# A minibinder against the aromatic face of a DUF2958 protein

A tryptophan sits in a surface loop of this bacterial DUF2958 domain-containing protein, offering a partner both a broad ring to pack against and a nitrogen that can donate a hydrogen bond. Around it lie more aromatic residues, aliphatic side chains and several acids. All structures and binding effects described here were predicted by computation, and none was measured.

The target sequence: MSRLLTEELSRSLPKLRAQERSEDPIVHAIFFFPLSDWKWFVTEGERNGNDVTFFGYVEGFEAELGHFTLSELGGVDIDGFKIERVEDFEPAPLQHCLELHSGRSRTSG

The starting binder, 87 residues long: MPKKRLQIVYILNGEVFEVTFEGNTIKEIIEKLEEFYEEFKKEYPEEYKTIKFAAFWKLRKGDKFPKIMTVTFEELLELLKEEAKNE

In silico complex, binder last:
Amino acid sequence: MSRLLTEELSRSLPKLRAQERSEDPIVHAIFFFPLSDWKWFVTEGERNGNDVTFFGYVEGFEAELGHFTLSELGGVDIDGFKIERVEDFEPAPLQHCLELHSGRSRTSG
Amino acid sequence: MPKKRLQIVYILNGEVFEVTFEGNTIKEIIEKLEEFYEEFKKEYPEEYKTIKFAAFWKLRKGDKFPKIMTVTFEELLELLKEEAKNE
Repeated sequence: MSRLLTEELSRSLPKLRAQERSEDPIVHAIFFFPLSDWKWFVTEGERNGNDVTFFGYVEGFEAELGHFTLSELGGVDIDGFKIERVEDFEPAPLQHCLELHSGRSRTSG
Repeated sequence: MPKKRLQIVYILNGEVFEVTFEGNTIKEIIEKLEEFYEEFKKEYPEEYKTIKFAAFWKLRKGDKFPKIMTVTFEELLELLKEEAKNE
């Protein structure tokens, strides 16, 4: 059990490719790095050896679908700031999530 | 996706900084990062030794996802130089 991959998410998250035919897949979690505009809209995931491989929509250098891992995200720590999960998130179609959550992830300082 | 990208995010004196380097080759990105590092050392002669970055990079056509890591200047340069050997 980790900060990013809770027991609930692990049970509910569709396996890789389970939503590949959907034009608007269900997002089950949103991760973000509070010091940046990086966001991960997680639609699928499954165990890969001792790690977890996720698939989803990533707002980073560009906005695109891609794979990423629990170990990569979980390893980021800058002065205690880590990649975090949006709390109280209810699964919803990707387009809806983009309307509500897309853009800046950090609080203006 | 024509250009390679490296972004670093760090905290210095309570402020958050985000810098992105672009280049057609990894060597160009290394050169830009080295130039940044030399200026950083001049401006922050104590901080440069220990500062850590969240580094995000996309260096190859066909990369499925940007690589993500927490590194010092020296660690980042070493990793990029290793990547450049395959270029």

The binder laid a four-stranded sheet across this tryptophan, the target's Trp38, and its neighbors. Each round made a few changes to the working design, the best binder up to that point, and was judged against it.

## The hydrophobic patch beneath the sheet

Round 1 made Gln7Leu/Ile11Val/Val16Trp in the first two strands. Gln7 had hydrogen-bonded to the target's Trp38 and packed on Phe61. Ile11 had lain against the target's Leu35, Ile78, Asp79 and Phe81, and Val16 against Leu35. Predicted binding was reduced. Leu7 touched both rings but could not hydrogen-bond, the shorter Val11 no longer reached Leu35, and Trp16 found no new partner. Either lost contact may have mattered.

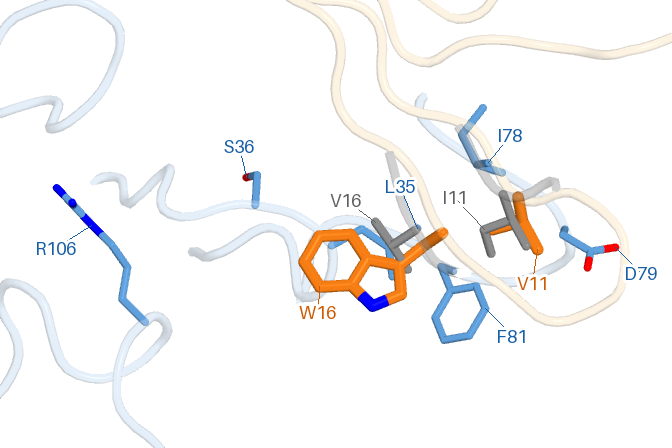
Ile11Val and Val16Trp near the target's Leu35, Ile78 and Phe81, with old side chains gray, new ones orange and target residues blue. Here and below, any dashes link polar atoms that lie close in one sampled model; the text counts only contacts that most of the models share.

Round 2 put Ala54Tyr/Trp57Tyr/Lys58Arg into the third strand. Ala54 had nestled against the target's Phe33 and Ile78, Trp57 had grazed Phe61, and Lys58 had rested on Phe61 while pairing with Glu62 and Glu64. The calculation strongly disfavored this variant and could not place it reliably on the target. A tyrosine may not fit where alanine's methyl group sat, though that change was not tested alone.

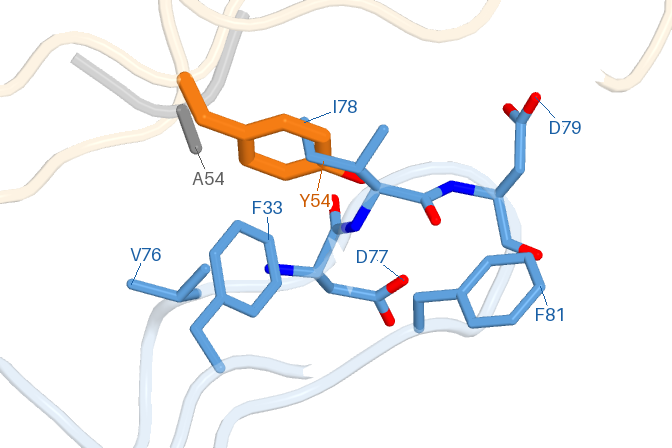
Ala54Tyr, laid onto the earlier design's pose, beside the target's Phe33, Ile78 and Phe81.

## The loop and fourth strand

In round 3, Phe53Leu/Lys64Glu/Phe65Val altered the third strand and the loop after it. Phe53 had only brushed the target's Ile78, Lys64 had no lasting contact, and Phe65 had packed on the target's Val58, His67 and Phe68. Predicted binding was improved, and the variant became the working design. The new Glu64 packed on the target's Gly66 and His67 and hydrogen-bonded to both the backbone and side chain of His67. Val65 met the target's Val58, Gly66 and Phe68, while Leu53 stayed marginal. A carboxylate accepts hydrogen bonds as lysine cannot, which may explain the gain, perhaps helped by a smaller neighbor.

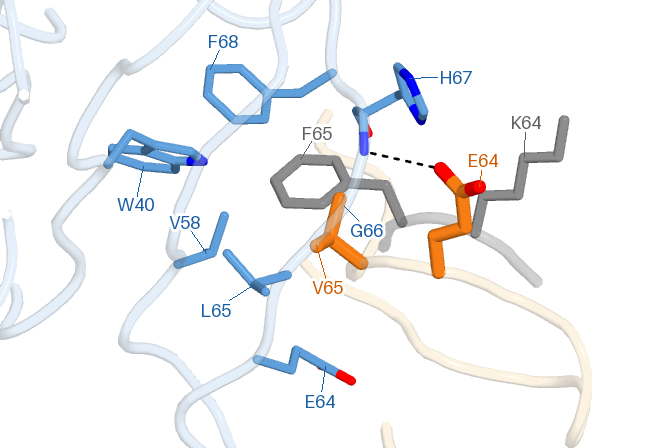
Phe65Val and Lys64Glu beside the target's Val58, Gly66, His67 and Phe68.

Round 4 tried Phe56Leu/Pro66Val/Ile68Tyr. Phe56 had sat among the target's Phe33, Trp38 and Trp40, and Pro66 against Trp38 and Phe61. Ile68 had packed on the target's Trp40, Glu72 and Val76, with a backbone hydrogen bond to Glu72. Predicted binding was sharply reduced. Leu56 touched only the target's Trp38 and Phe61, Val66 left those rings, and Val65 lost its packing on Val58 and Gly66. Tyr68 hydrogen-bonded to the target's Trp40 and Lys67 paired with Glu72, but these gains apparently could not offset the disturbed aromatic core.

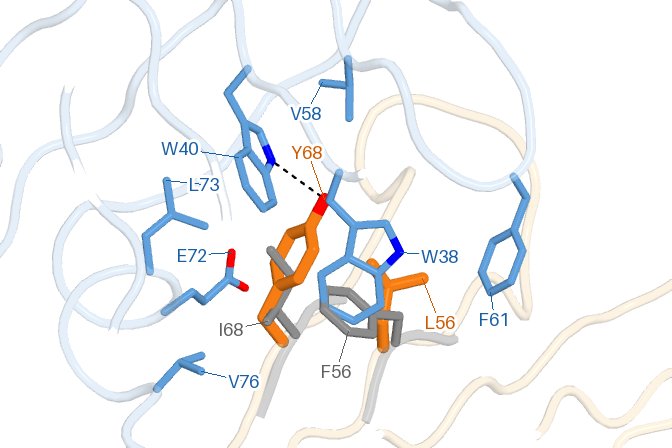
Ile68Tyr and Phe56Leu among the target's Trp38, Trp40, Phe61 and Glu72.

Round 5 combined Glu18Arg/Ile68Leu, replacing a second-strand salt bridge partner of the target's Arg106 and the isoleucine on Trp40. The calculation showed no clear preference, so the working design stood. Arg18 lay against the target's Ser36. Leu68 kept the earlier packing and added the target's Leu73, without the backbone bond to Glu72. Neither that bond nor the salt bridge seemed essential.

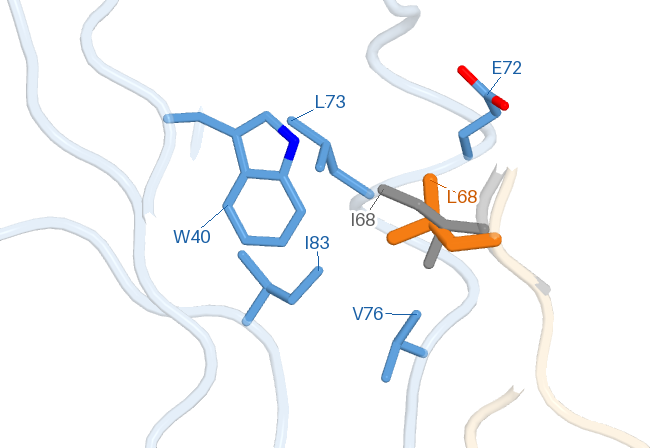
Ile68Leu against the target's Trp40, Glu72, Leu73 and Val76.

Round 6 introduced Trp57Tyr/Lys67Arg, where Trp57 had skimmed the target's Phe61 and Lys67 had scarcely reached Glu72. The calculation favored the pair, and both were carried forward. Arg67 formed a salt bridge with the target's Glu72 and a hydrogen bond to the His67 backbone. Tyr57 remained peripheral, and Lys58 slipped off the target's Phe61. Arginine's broad guanidinium group can engage several acceptors at once, making it the likelier source of the gain. The result also suggested that Trp57Tyr had not caused the setback in round 2.

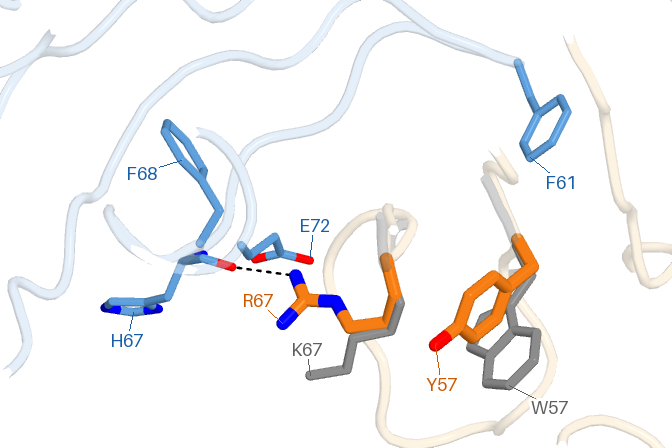
Lys67Arg and Trp57Tyr with the target's His67, Glu72 and Phe61.

## Facing the target's Glu72

Round 7 made Glu18Ala/Pro66Thr/Arg67Glu. Glu18 was by then only skirting the target's Leu35, Ser36 and Asp37, Pro66 lay on Trp38 and Phe61, and Arg67 linked His67 and Glu72. The variant was heavily disfavored by the calculation. Ala18 made no steady contact, Thr66 kept only Trp38, and Glu67 put a negative charge next to the target's Glu72. The binder's Glu64 also lost its hydrogen bonds to His67. Repulsion in place of attraction probably contributed, along with thinner packing.

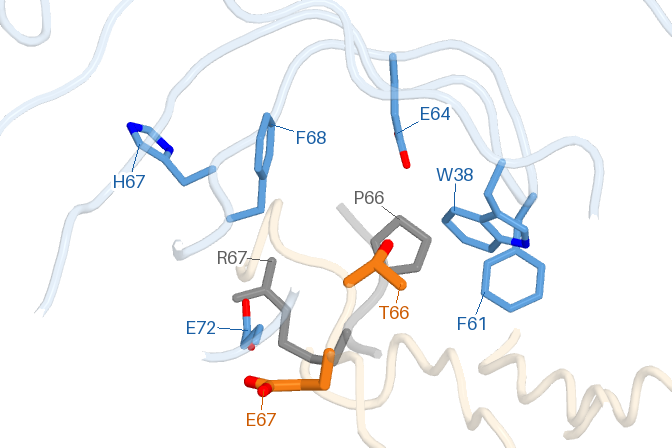
Pro66Thr and Arg67Glu near the target's Trp38, Phe61, His67 and Glu72.

Leu6Tyr/Arg67Ile, in round 8, replaced the same arginine and a first-strand leucine that hardly touched the target's Phe61. Predicted binding was greatly reduced. Tyr6 stayed marginal. Ile67 packed on the target's Glu72 but offered neither charge nor a side-chain hydrogen bond, and the binder's Glu64 stopped packing on His67. Losing arginine's polar contacts thus appeared costly even without repulsion, although Tyr6 may have shared the blame.

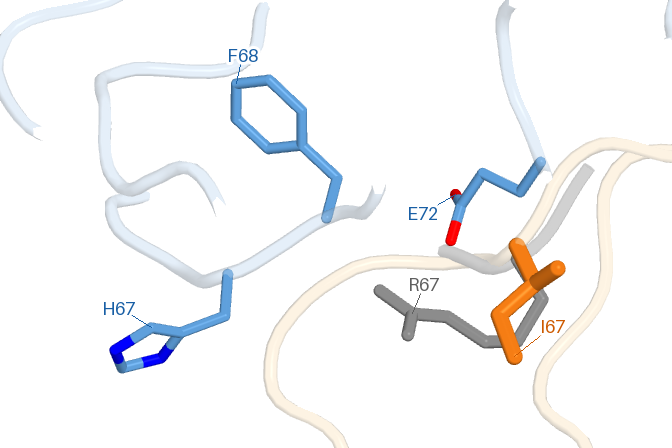
Arg67Ile beside the target's His67, Phe68 and Glu72.

Round 9 tested Ile68Val/Asn86Leu, shortening the side chain on the target's Trp40, Glu72 and Val76 and changing a helix residue with no steady contact. Predicted binding was essentially unchanged, and neither change was kept. Val68 retained Val76 and the backbone bond to Glu72 but fell short of Trp40, while Leu86 stayed off the interface. Position 68 seemed to accept aliphatic side chains of differing size.

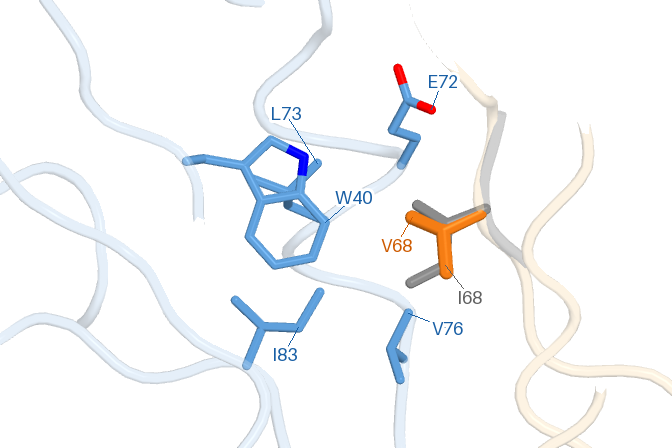
Ile68Val near the target's Trp40, Glu72 and Val76.

## The rim around the target's Phe61

Round 10 brought Arg5Lys/Glu47Asp. Arg5, in the first strand, had packed on the target's Phe61 and paired with Glu62; Glu47 lay in a loop without target contacts. The calculation rated the variant level with the working design. Lys5 kept the packing but not the salt bridge, and Asp47 gained no partner, suggesting that this ion pair added little.

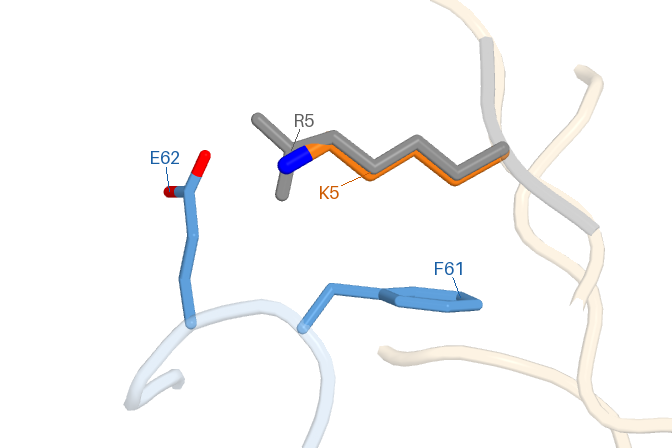
Arg5Lys beside the target's Phe61 and Glu62.

Arg5Lys/Ile51Val/Ile68Val, in round 11, revisited the residues on the target's Phe61 and Trp40 and trimmed a loop isoleucine that made no steady contact. Predicted binding stayed about the same. This time Lys5 did pair with the target's Glu62, Val68 again missed Trp40, and Val51 remained uninvolved. The conservative changes appeared to be tolerated together.

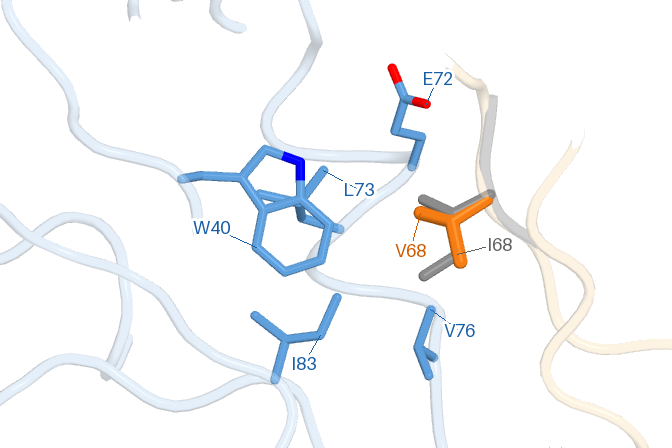
Ile68Val with the target's Trp40, Leu73 and Val76.

Round 12 made Met1Leu/Arg5Lys, at the chain's non-contacting tip and at the arginine beside the target's Phe61 and Glu62. The variant was neither favored nor disfavored. Leu1 did not engage the target, and Lys5 reproduced arginine's contacts, probably because both have a long hydrocarbon stem ending in a positive charge.

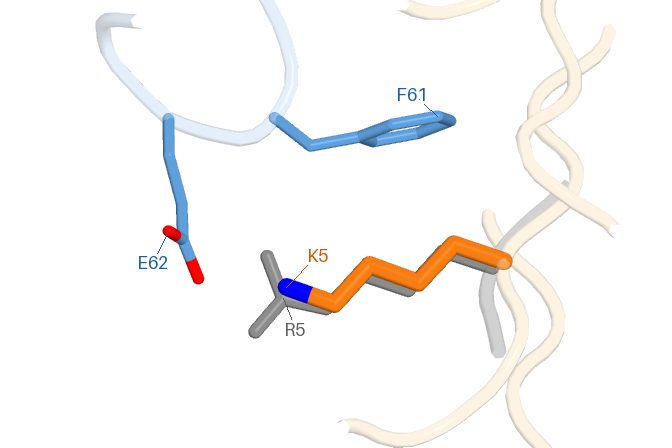
Arg5Lys next to the target's Phe61 and Glu62.

In round 13, Lys58Glu/Arg67Tyr replaced the lysine paired with the target's Glu64 and the arginine bound to its His67 and Glu72. A large reduction in predicted binding followed. Glu58 packed on the target's Phe61 but sat close to the like charge of its Glu64, and Tyr67 hardly reached Glu72. The binder's own Glu64 lost its packing on His67 and its bond to that residue's backbone. The acidic surface evidently suited the two basic residues better, though their shares could not be separated.

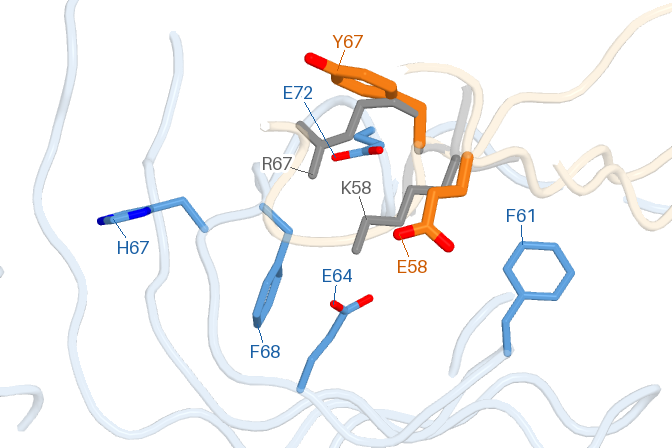
Lys58Glu and Arg67Tyr facing the target's Phe61, Glu64, His67 and Glu72.

## The target's Trp38 and its flanking contacts

Round 14 tried Leu6Phe/Gln7Leu. Leu6 had grazed the target's Phe61, while Gln7 had packed on it and hydrogen-bonded to Trp38. The calculation disfavored the pair. Phe6 remained at the margin, and Leu7 packed on both rings without the hydrogen bond. As in round 1, hydrophobic contact seemed a poor substitute for an acceptor facing the indole nitrogen.

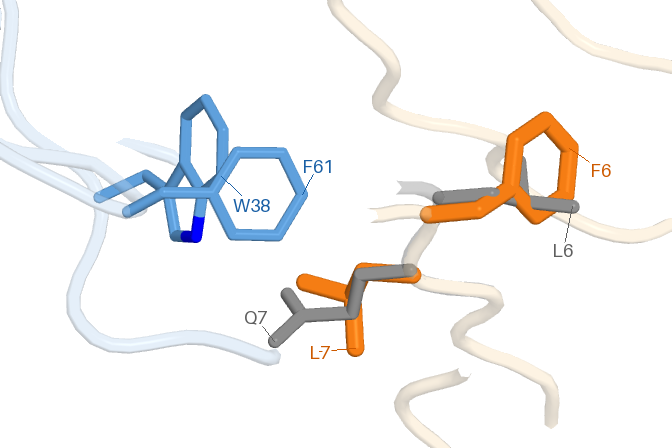
Gln7Leu and Leu6Phe beside the target's Trp38 and Phe61.

Gln7Ile/Val65Trp, in round 15, changed that glutamine and the loop valine then resting on the target's Val58, Glu64 and Gly66. Predicted binding was markedly reduced. Ile7 kept Phe61 but lost Trp38. Trp65 lay on the target's His67 and Phe68 and hydrogen-bonded to Glu72, while the binder's Glu64 lost its packing and its bond to the His67 backbone. The bulky ring may have displaced its neighbor, compounding the loss at position 7.

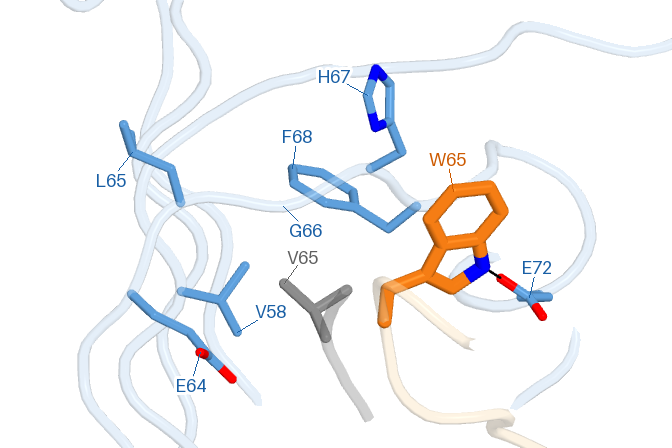
Val65Trp near the target's Val58, Gly66, His67, Phe68 and Glu72.

Round 16 made Gln7Glu/Glu64Trp, replacing the hydrogen-bond partners of the target's Trp38 and His67. This variant was disfavored by the calculation. Glu7 preserved glutamine's contacts, whereas Trp64 packed on the target's His67 and Phe68 without hydrogen bonds. The binder's Arg67 also lost its bond to the His67 backbone, and Ile68 its bond to Glu72. The weakened polar network was the likelier cause, though added charge at position 7 could have contributed.

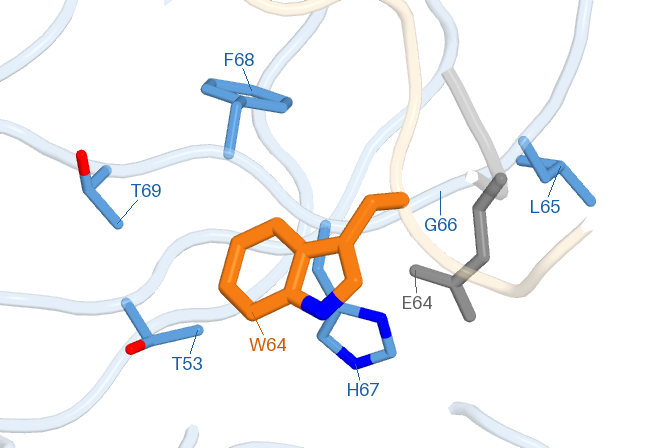
Glu64Trp beside the target's Gly66, His67 and Phe68.

In round 17, Arg5Lys/Asp63Gln/Glu74Asp changed the arginine on the target's Phe61 and Glu62, plus loop and helix residues with no steady contacts. Predicted binding was effectively unchanged. Lys5 held both partners, and Gln63 and Asp74 found none. The binder's Glu18 paired with the target's Arg106 and Lys58 settled on Phe61, apparently to little benefit.

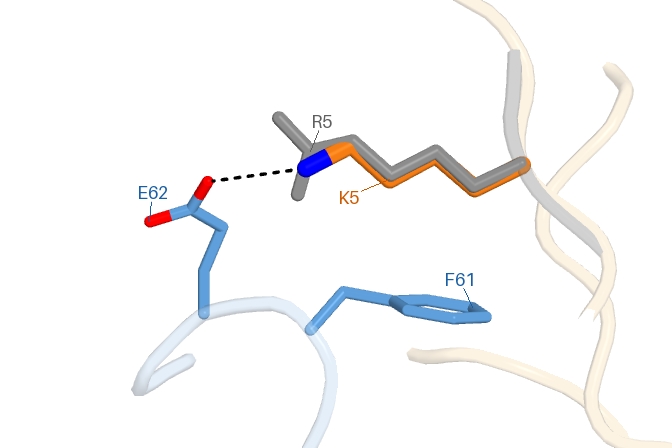
Arg5Lys with the target's Phe61 and Glu62.

Round 18 combined Arg5Lys/Tyr57Leu/Arg67Ile. Arg5 had engaged the target's Phe61 and Glu62, Tyr57 had brushed Phe61, and Arg67 had held His67 and Glu72. Predicted binding was reduced. Lys5 kept only Phe61, Leu57 stayed peripheral, and Ile67 scarcely met Glu72. The binder's Glu64 let go of His67, although Phe56 and Lys58 gained packing on Phe61. Since Arg5Lys had been tolerated repeatedly, the loss of Arg67 was the main suspect.

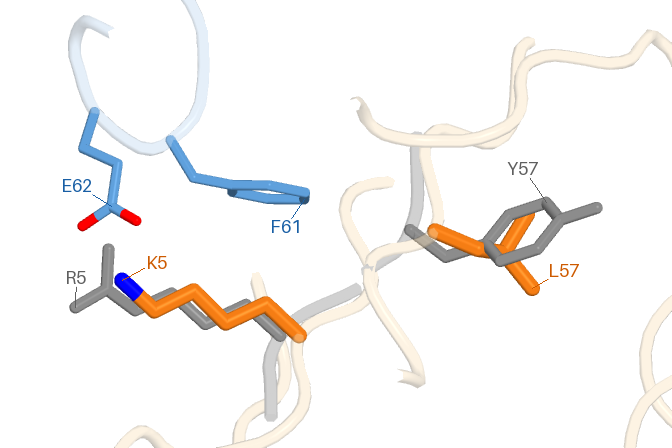
Arg5Lys and Tyr57Leu near the target's Phe61 and Glu62.

Round 19 introduced Val9Tyr/Thr70Glu. Val9, in the first strand, had packed on the target's Phe33, and Thr70, in the fourth, had hydrogen-bonded to the Asp77 backbone. The calculation found little to choose between this variant and the working design. Tyr9 spread across the target's Phe33, Leu35, Ser36 and Trp38, Glu70 kept the bond to Asp77, and Ile68 traded Val76 for Leu73. The contacts did not explain why broader packing brought no gain.

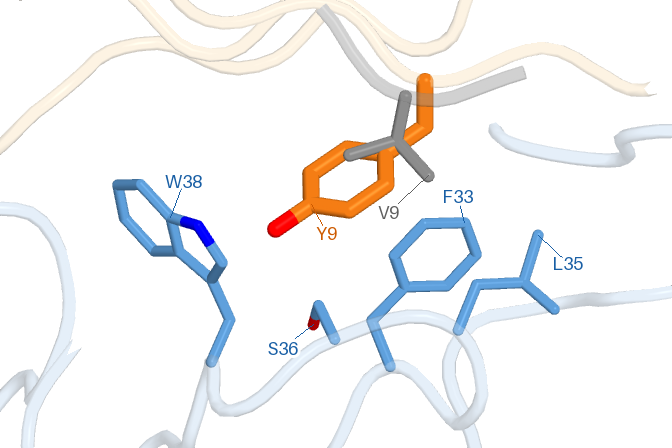
Val9Tyr against the target's Phe33, Leu35, Ser36 and Trp38.

## The interface as a whole

The best design was the one reached in round 6, carrying Phe53Leu/Trp57Tyr/Lys64Glu/Phe65Val/Lys67Arg. Its predicted binding was greatly improved over the start, and its interface was modelled with confidence.

The final sequence: MPKKRLQIVYILNGEVFEVTFEGNTIKEIIEKLEEFYEEFKKEYPEEYKTIKLAAFYKLRKGDEVPRIMTVTFEELLELLKEEAKNE

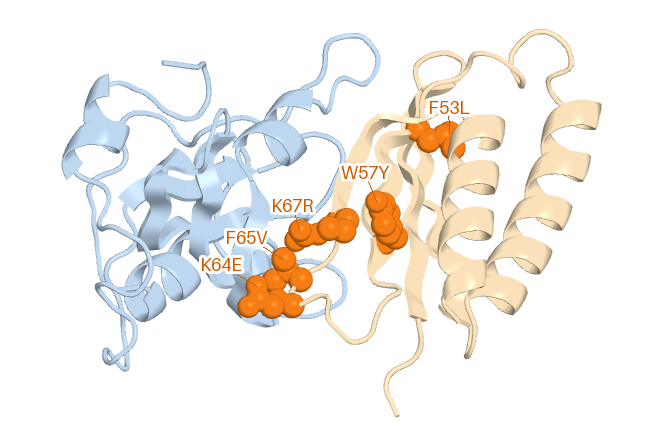
The final complex, with the target pale blue, the binder pale orange and side chains that differ from the start as orange spheres.

The predictions favor a close-fitting hydrophobic center with well-matched polar edges, though changes always came in groups and single-residue roles remain inferences. At the center, they favor the binder's Phe56 and Pro66 on the target's aromatic cluster, small Ala54 against Phe33 and Ile78, Ile11 reaching Leu35, and a hydrogen-bond acceptor such as Gln7 facing Trp38. At the edge, they favor glutamate at binder position 64 for the target's His67, compact valine at 65, arginine at 67 for Glu72, and lysine at 58 for the target's Glu64.

Binder position 5 accepted arginine or lysine, 68 accepted isoleucine, leucine or valine, and 9 had room for tyrosine. The calculations disfavored variants with acids at 58 or 67, bulky rings at 54, 64 or 65, or hydrophobic side chains in place of the hydrogen-bonding residues at 7 and 67.